The target is a NUDIX domain-containing protein.

Target sequence: MSPVPRLAARVLLLDPADRVLLLRFEDRQTDYAWWTTPGGGIRPGESPEAAARREVAEETGLSELALGPCVWLREFEFTWRGRRYRQREHIFGARVAAFEASRAGFEAQELDLLPEHRWWTAAEIERSRDRFGPRRLGAMLRELLVTGFPAEPIEIGV

Starting binder sequence: SEEEKEDKKLVKKLLEALKKILPEKQYNKVLKVAKKALDKVPAAEVAKKIVAALQKLPSSPEVEEAIDLTEFVIILIEFGEGDSILKDQ

Backbone model:
């Protein structure tokens, strides 16, 4: 059977010190945690850019986002509850002033465990034993910071 | 590799969680499959073999929960992310 398509948008929010804002999620059954960028599913009729802005506002409280270009494209397939999905992610860059991220959007969702926010350098990510999505986030961020935002999005794999 | 060692540790944590979810006889069948594969194939493949073994068991809420958790672990191993991929489901 053909995989069910899922579209997503995410944002590399970069502060003046070249740190990226990540969210920490935790699975209660395995006690595993991972860090990922703000983002989520693109709604029907919604552009990737609109989804990126919406998700950033919901997940960080930042409502005035000067969104930059799509810098990375990611596609992968997975199985969940017996159904095969194909997810395509548009990952945008955005340089922002320093701000204090808010968990208010997560509190309104009544999550069992509220995600944490943390600003990371690429070097910290590369040294960490924590799990990150994308898997090679630290190395890819380091390269992005050296080269600048590309003229065309880069396909980054998983 | 170091990532593969960490992924194998995740599979071992998965097995600990499955022991709590499944009746002992069903868990032992799954454990046998996992132990046979654990040092022979990558962690994601071990987890996929666990799903296959679970799918051969009679349907039950416990087996369904075990399959869900194992599929989630495969997602985490292969993509480095979990609930964020699924939060809009």
């Amino acid at each position: 059977m053909s995989p069910v398509p899922r579209l997503a948008a995410r944002v590399l929010l970069l502060d003046p010190a070249d740190r990226v804002l990540l969210l920490r999620f935790e699975d209660r059954q395995t006690d595993y945690a991972w860090w990922t960028t703000p983002g989520g599913g693109i709604r029907p009729g919604e552009s990737p850019e609109a989804a990126a802005r919406r998700e950033v506002a919901e997940e960080t409280g930042l409502s005035e986002l000067a969104l930059g270009p799509c810098v990375w494209l990611r596609e992968f397939e997975f199985t969940w509850r017996g159904r095969r999905y194909r997810q395509r992610e548009h990952i945008f860059g955005a340089r922002v002033a320093a701000f204090e991220a808010s968990r208010a959007g997560f509190e309104a969702q009544e999550l069992d465990l509220l995600p944490e926010h943390r600003w990371w350098t690429a070097a910290e990510i590369e040294r960490s034993r924590d799990r990150f999505g994308p898997r090679r986030l630290g190395a890819m961020l380091r390269e992005l910071l050296v080269t600048g935002f590309p003229a065309e999005p880069i396909e980054i794999g998983v | 590799s170091e990532e593969e060692k960490e992924d194998k540790k995740l599979v071992k944590k998965l097995l600990e969680a499955l022991k709590k979810i499944l009746p002992e006889k069903q868990y032992n069948k799954v454990l046998k499959v996992a132990k046979k594969a654990l040092d022979k194939v990558p962690a994601a493949e071990v987890a996929k073999k666990i799903v296959a073994a679970l799918q051969k068991l009679p349907s039950s809420p416990e087996v369904e929960e075990a399959i869900d958790l194992t599929e989630f672990v495969i997602i985490l191993i292969e993509f480095g992310e979990g609930d964020s991929i699924l939060k809009d489901q």

All structures and outcomes here come from computation, and none was measured by experiment.

## Design 1

Does predicted binding rise after D to E at binder position 83?

No, it stays flat, and the starting design remains the incumbent, the best so far. D83 rests against the target's W34, which E83 only grazes. The longer side chain keeps the charge but finds no new partner.

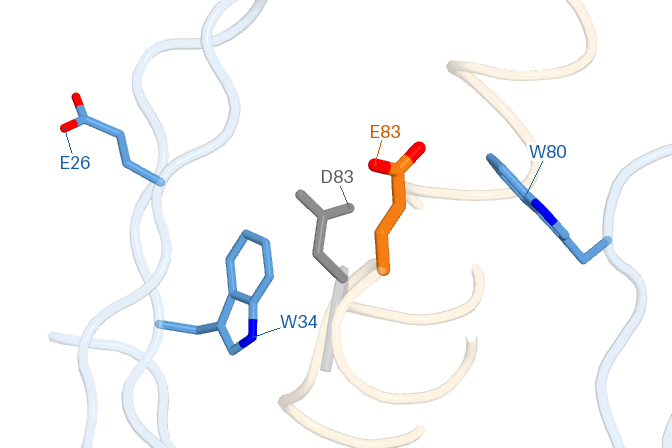
D to E at position 83 with target E26, W34 and W80, showing the old side chain in gray, the new in orange and target residues in blue. Each close-up shows one of several predicted models, with close polar atoms joined by dashes; only those that persist from model to model count as bonds in the text.

## Design 2

Does E to S at position 6 retain, exceed or fall short of the incumbent's predicted binding?

It retains it, and the incumbent stays. E6 only brushes the target's Y32 and R131, whereas S6 hydrogen-bonds to R131. That bonding apparently adds little.

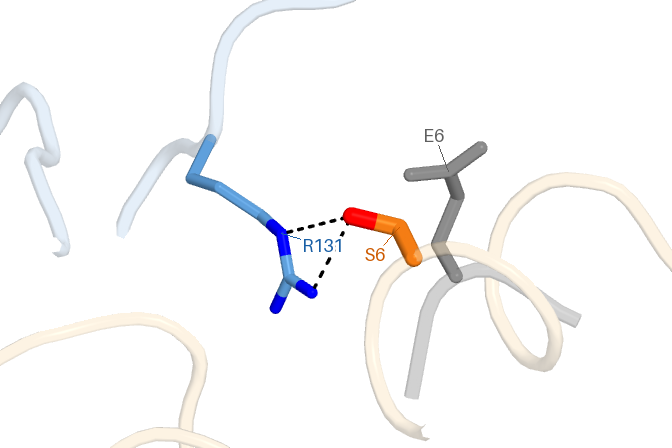
E to S at position 6, with target R131.

## Design 3

How would K to D at position 87 change modelled engagement with the target?

It leaves engagement about the same and is not kept. K87 forms a salt bridge with target E59 and a hydrogen bond to the backbone of target G39. D87 has no lasting contact, but a new hydrogen bond from binder S84 to target R10 may compensate.

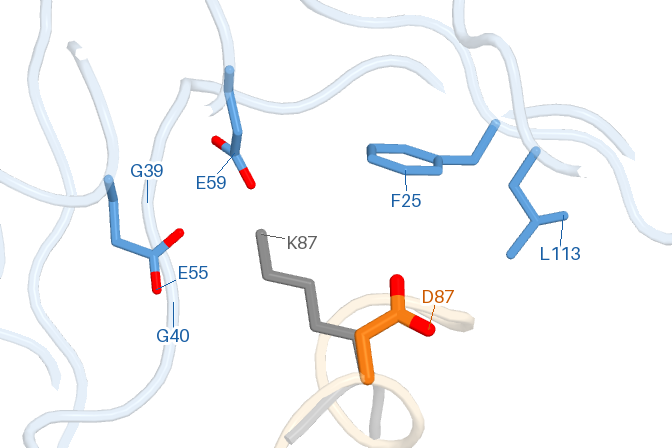
K to D at position 87, with target G39, E55 and E59.

## Design 4

I need predicted binding at least as good as the incumbent's. Does L to Y at position 10 clear that bar?

Yes, it matches the incumbent without replacing it. L10, in the first helix, lies against target Y32. Tyrosine adds a backbone hydrogen bond there and reaches target R131, so a ring seems to fit without helping.

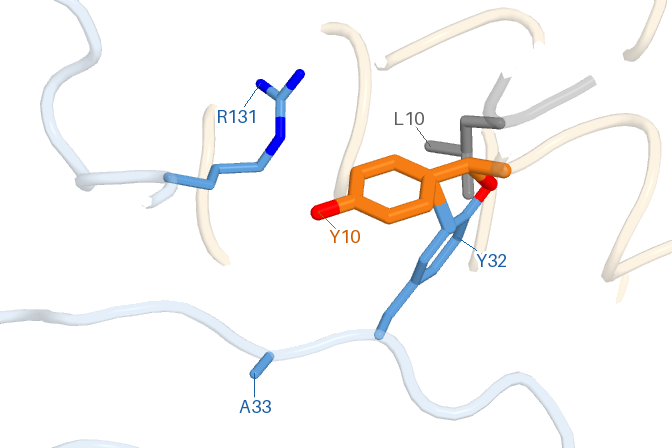
L to Y at position 10, with target Y32 and R131.

## Design 5

Does Q to D at position 89 raise predicted binding?

No, it stays level, and the mutation is left behind. The binder's last residue trades a glancing touch on target R6 for a hydrogen bond to target W80, perhaps worth little at a mobile chain end.

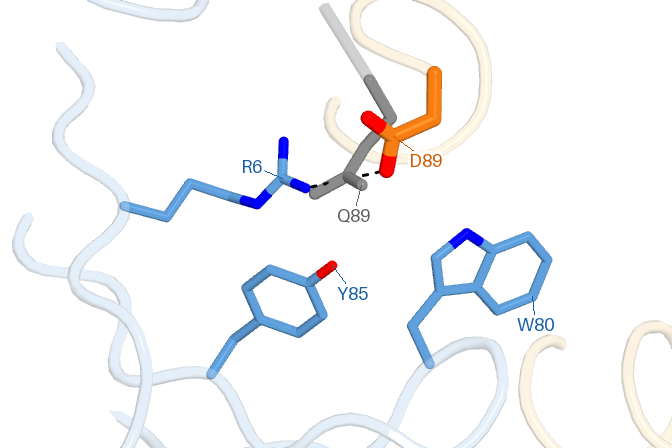
Q to D at position 89, with target R6, W80 and Y85.

## Design 6

With D to L at position 7 and L to F at position 10, is predicted binding retained, exceeded or reduced?

It is retained, and neither mutation is kept. L7 gives up aspartate's salt bridges to target R131 and R135, while F10 keeps target Y32 and reaches R131. Binder K13 also pairs with target D31, so gains may offset losses.

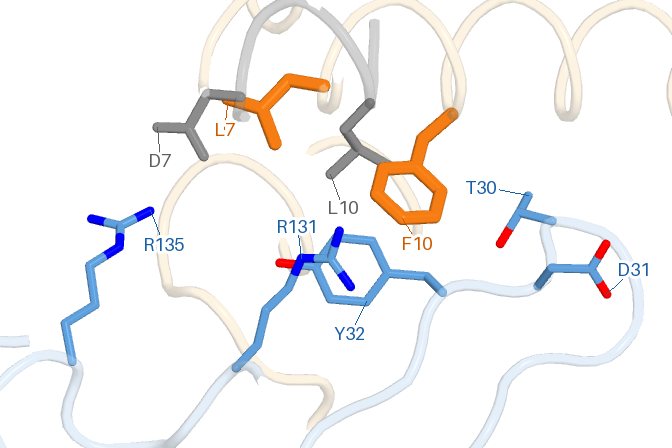
D to L at position 7 and L to F at position 10, with target Y32, R131 and R135.

## Design 7

How would S to D at position 84 alter modelled engagement?

It strengthens engagement, giving a new incumbent. S84, in the last helix, scarcely reaches target R10 and T36. D84 forms a salt bridge with R10, which plausibly outweighs the nearby negative charge of target E89. Binder Q89 also gains contact with target W80 and R81.

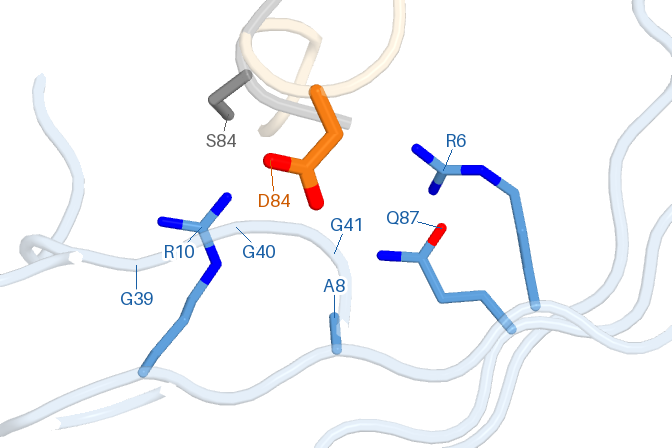
S to D at position 84, with target R6, R10 and G41.

## Design 8

Does combining E to S at position 3 with K to R at position 87 at least match the incumbent's predicted binding?

No, it falls short and is dropped. S3 has a hydrogen bond to target R135 in place of a salt bridge. R87 keeps target F25 and E59 but loses E55 and the G39 backbone. Either mutation could be responsible, though aspartate was tolerated at 87 earlier.

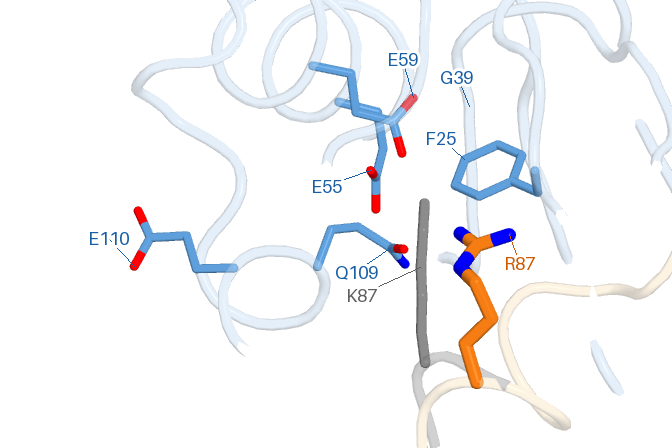
K to R at position 87, with target F25, G39, E55 and E59.

## Design 9

Does predicted binding rise after E to L at position 71?

No, it falls sharply, and the incumbent stands. E71, in the fourth helix, lies against target T79 and W80 and hydrogen-bonds to the backbone of target R81. Leucine's side chain cannot make that bond, which may be why the variant has no reliable placement on the target.

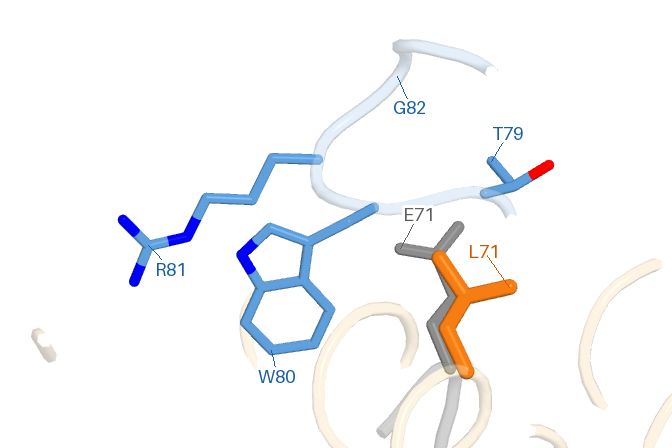
E to L at position 71, with target T79, W80, R81 and G82.

## Design 10

Does D to N at position 68 with E to G at position 81 retain, exceed or fall short of the incumbent's predicted binding?

It retains it, and neither is adopted. N68 stays against target W80 but loses the salt bridge to target R81. In the binder's loop, G81 forfeits glutamate's salt bridges to target R10 and R74, while escaping the like charge of target E89. The contacts do not fully explain this tolerance.

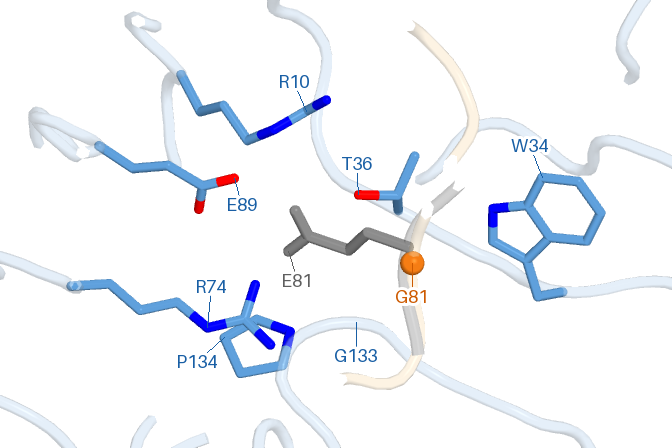
E to G at position 81, with target R10, W34, R74 and E89.

## Design 11

What would D to I at position 88 do to modelled engagement?

It strengthens engagement, and this design becomes the incumbent. Near the binder's end, D88 forms a salt bridge with target R6, whereas I88 nestles against R6 and the target's F78, W80 and Y85. Covering these rings with a nonpolar side chain probably outweighs the lost ion pair. Binder D84 meanwhile exchanges target R10 for the backbone of target G41.

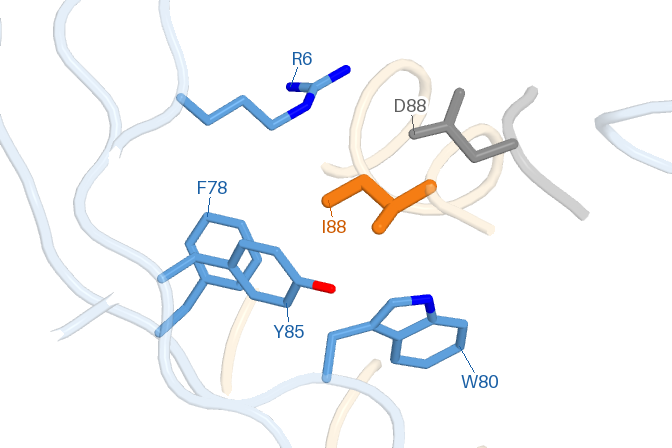
D to I at position 88, with target R6, F78, W80 and Y85.

## Design 12

I need to match or beat the incumbent's predicted binding. Will E to K at position 81 do?

No, it falls far short and is discarded. E81 pairs with target R10 and R74 and hydrogen-bonds to target T36. K81 gains a salt bridge with target E89 but puts positive charge beside those arginines. Since glycine was tolerated here, repulsion or crowding is a likelier cause than lost bonds alone.

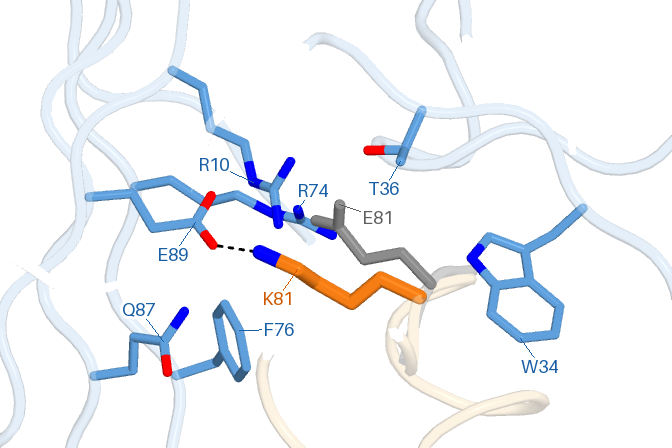
E to K at position 81, with target R10, T36, R74 and E89.

## Design 13

Is binding predicted to rise after G to L at position 80?

No, it drops steeply, so glycine stays. In the binder's loop, G80 makes a backbone-to-backbone hydrogen bond with target G133. With leucine, no dependable bound arrangement emerges. The loop may need glycine's small size or its freedom to bend.

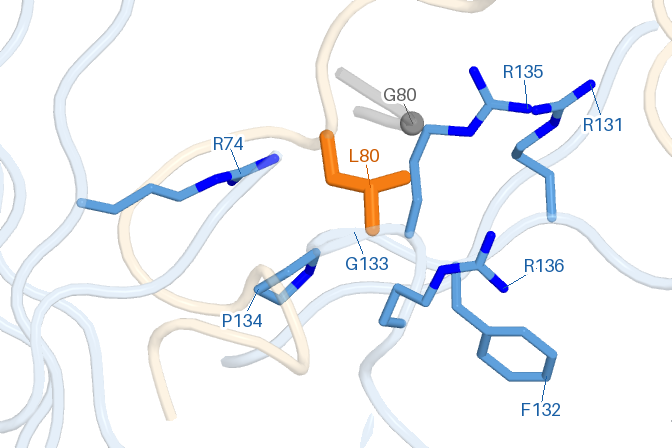
G to L at position 80, laid onto the earlier design's pose, with target R74, G133 and R135.

## Design 14

With I to W at position 75 and E to L at position 81, is predicted binding retained, exceeded or reduced?

It is greatly reduced, and both are dropped. W75 extends isoleucine's contact with target F78 to F76. L81 lies against target R74, F76 and E89 without glutamate's polar bonds, and binder D83 loses its salt bridge to target R10. Either a bulky ring or a nonpolar group among charges could be the cause.

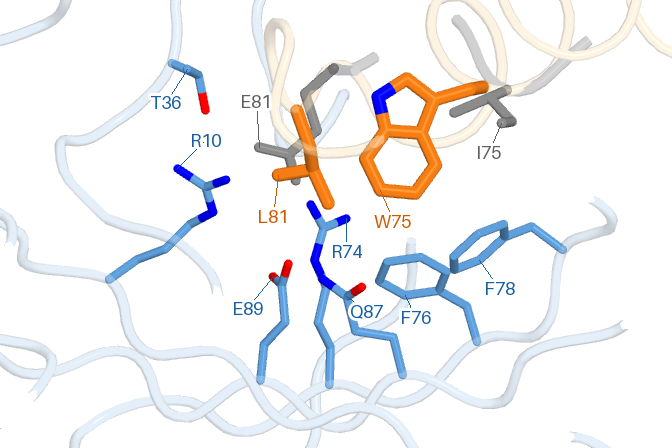
I to W at position 75 and E to L at position 81, with target R10, R74, F76 and F78.

## Design 15

How would F to I at position 79 with D to E at position 83 change modelled engagement?

They strengthen it greatly, and both pass into the new incumbent. I79 keeps phenylalanine's contact with target F76, loses a backbone hydrogen bond to target R74 and reaches target V158. E83 keeps target R10 and F25 and now hydrogen-bonds to target W34. Binder E71 also gains a bond to the backbone of target G82. Glutamate at 83 was neutral alone, which points toward isoleucine, but that comparison used an earlier design, so the credit is uncertain.

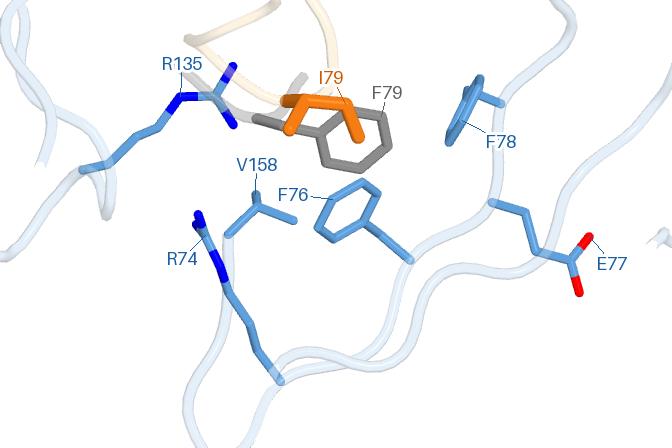
F to I at position 79, with target R74, F76 and V158.

## Design 16

I want no loss of predicted binding. Does I to L at position 79 clear that bar?

No, it falls well below, and isoleucine stays. L79 still touches target F76 and V158 and regains the backbone bond to target R74, but binder E78 loses its backbone bond to target R135. The contacts hardly explain so large a drop. Isoleucine branches closer to the backbone than leucine or phenylalanine, and that shape may fit better.

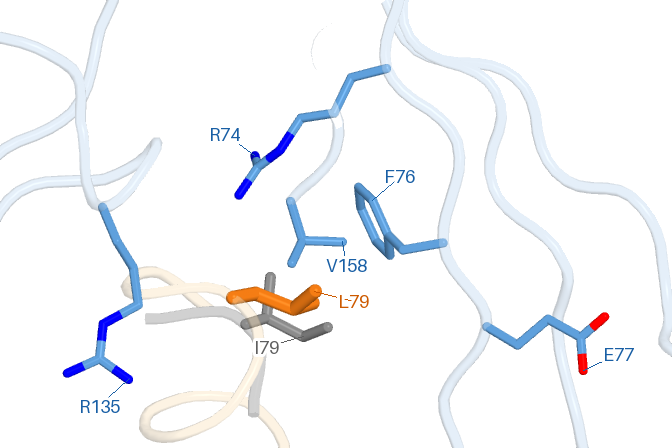
I to L at position 79, with target R74, F76, R135 and V158.

## Design 17

Does predicted binding rise after E to R at position 81 and D to A at position 84?

No, it falls, and neither is kept. R81 in the binder pairs with target E89 but faces the like charges of target R10 and R74. A84 touches target F76 and F78 but loses aspartate's salt bridge to target R6 and its bond to the G41 backbone. Both mutations may contribute.

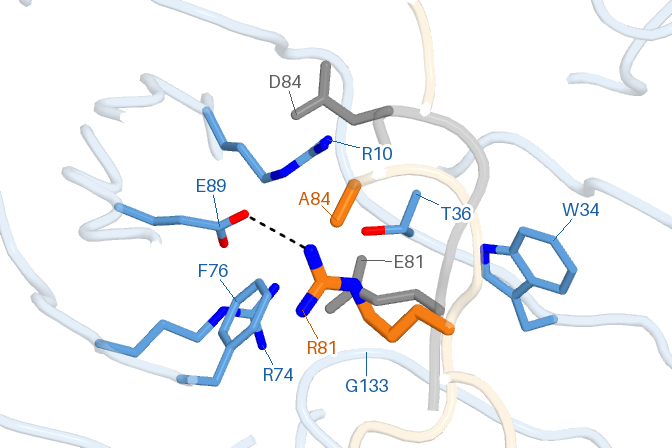
E to R at position 81 and D to A at position 84, with target R10, R74, F76 and E89.

## What this target wants

Design 15 is the best overall, with a confidently modelled interface and predicted binding far above the start. It carries F to I at position 79, D to E at 83, S to D at 84 and D to I at 88.

Final binder sequence: SEEEKEDKKLVKKLLEALKKILPEKQYNKVLKVAKKALDKVPAAEVAKKIVAALQKLPSSPEVEEAIDLTEFVIILIEIGEGEDILKIQ

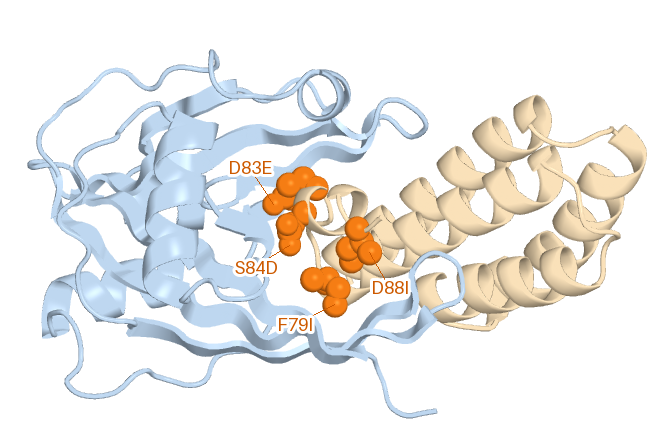
The final complex, with the target in pale blue, the binder in pale orange and side chains that differ from the start as orange spheres.

The predictions favor an interface carried by the binder's last two helices and adjoining loops. Nonpolar side chains at binder positions 72, 75, 76, 85, 86 and 88 cover the target's aromatic surface, with the clearest evidence for isoleucine at 88. Isoleucine is also favored at 79, against target F76 and V158.

Acidic residues at binder positions 81, 83 and 84 suit the target's R6, R10 and R74, although glycine is tolerated at 81. Glutamate at 71, bonded to the target's backbone, and glycine at 80 are worth preserving. Changes at 6, 7, 10 and 89 make little predicted difference.

The predictions argue against leucine at 71, 79 or 80 and against positive charge at 81. They also disfavor tryptophan at 75 combined with leucine at 81, and serine at 3 combined with arginine at 87.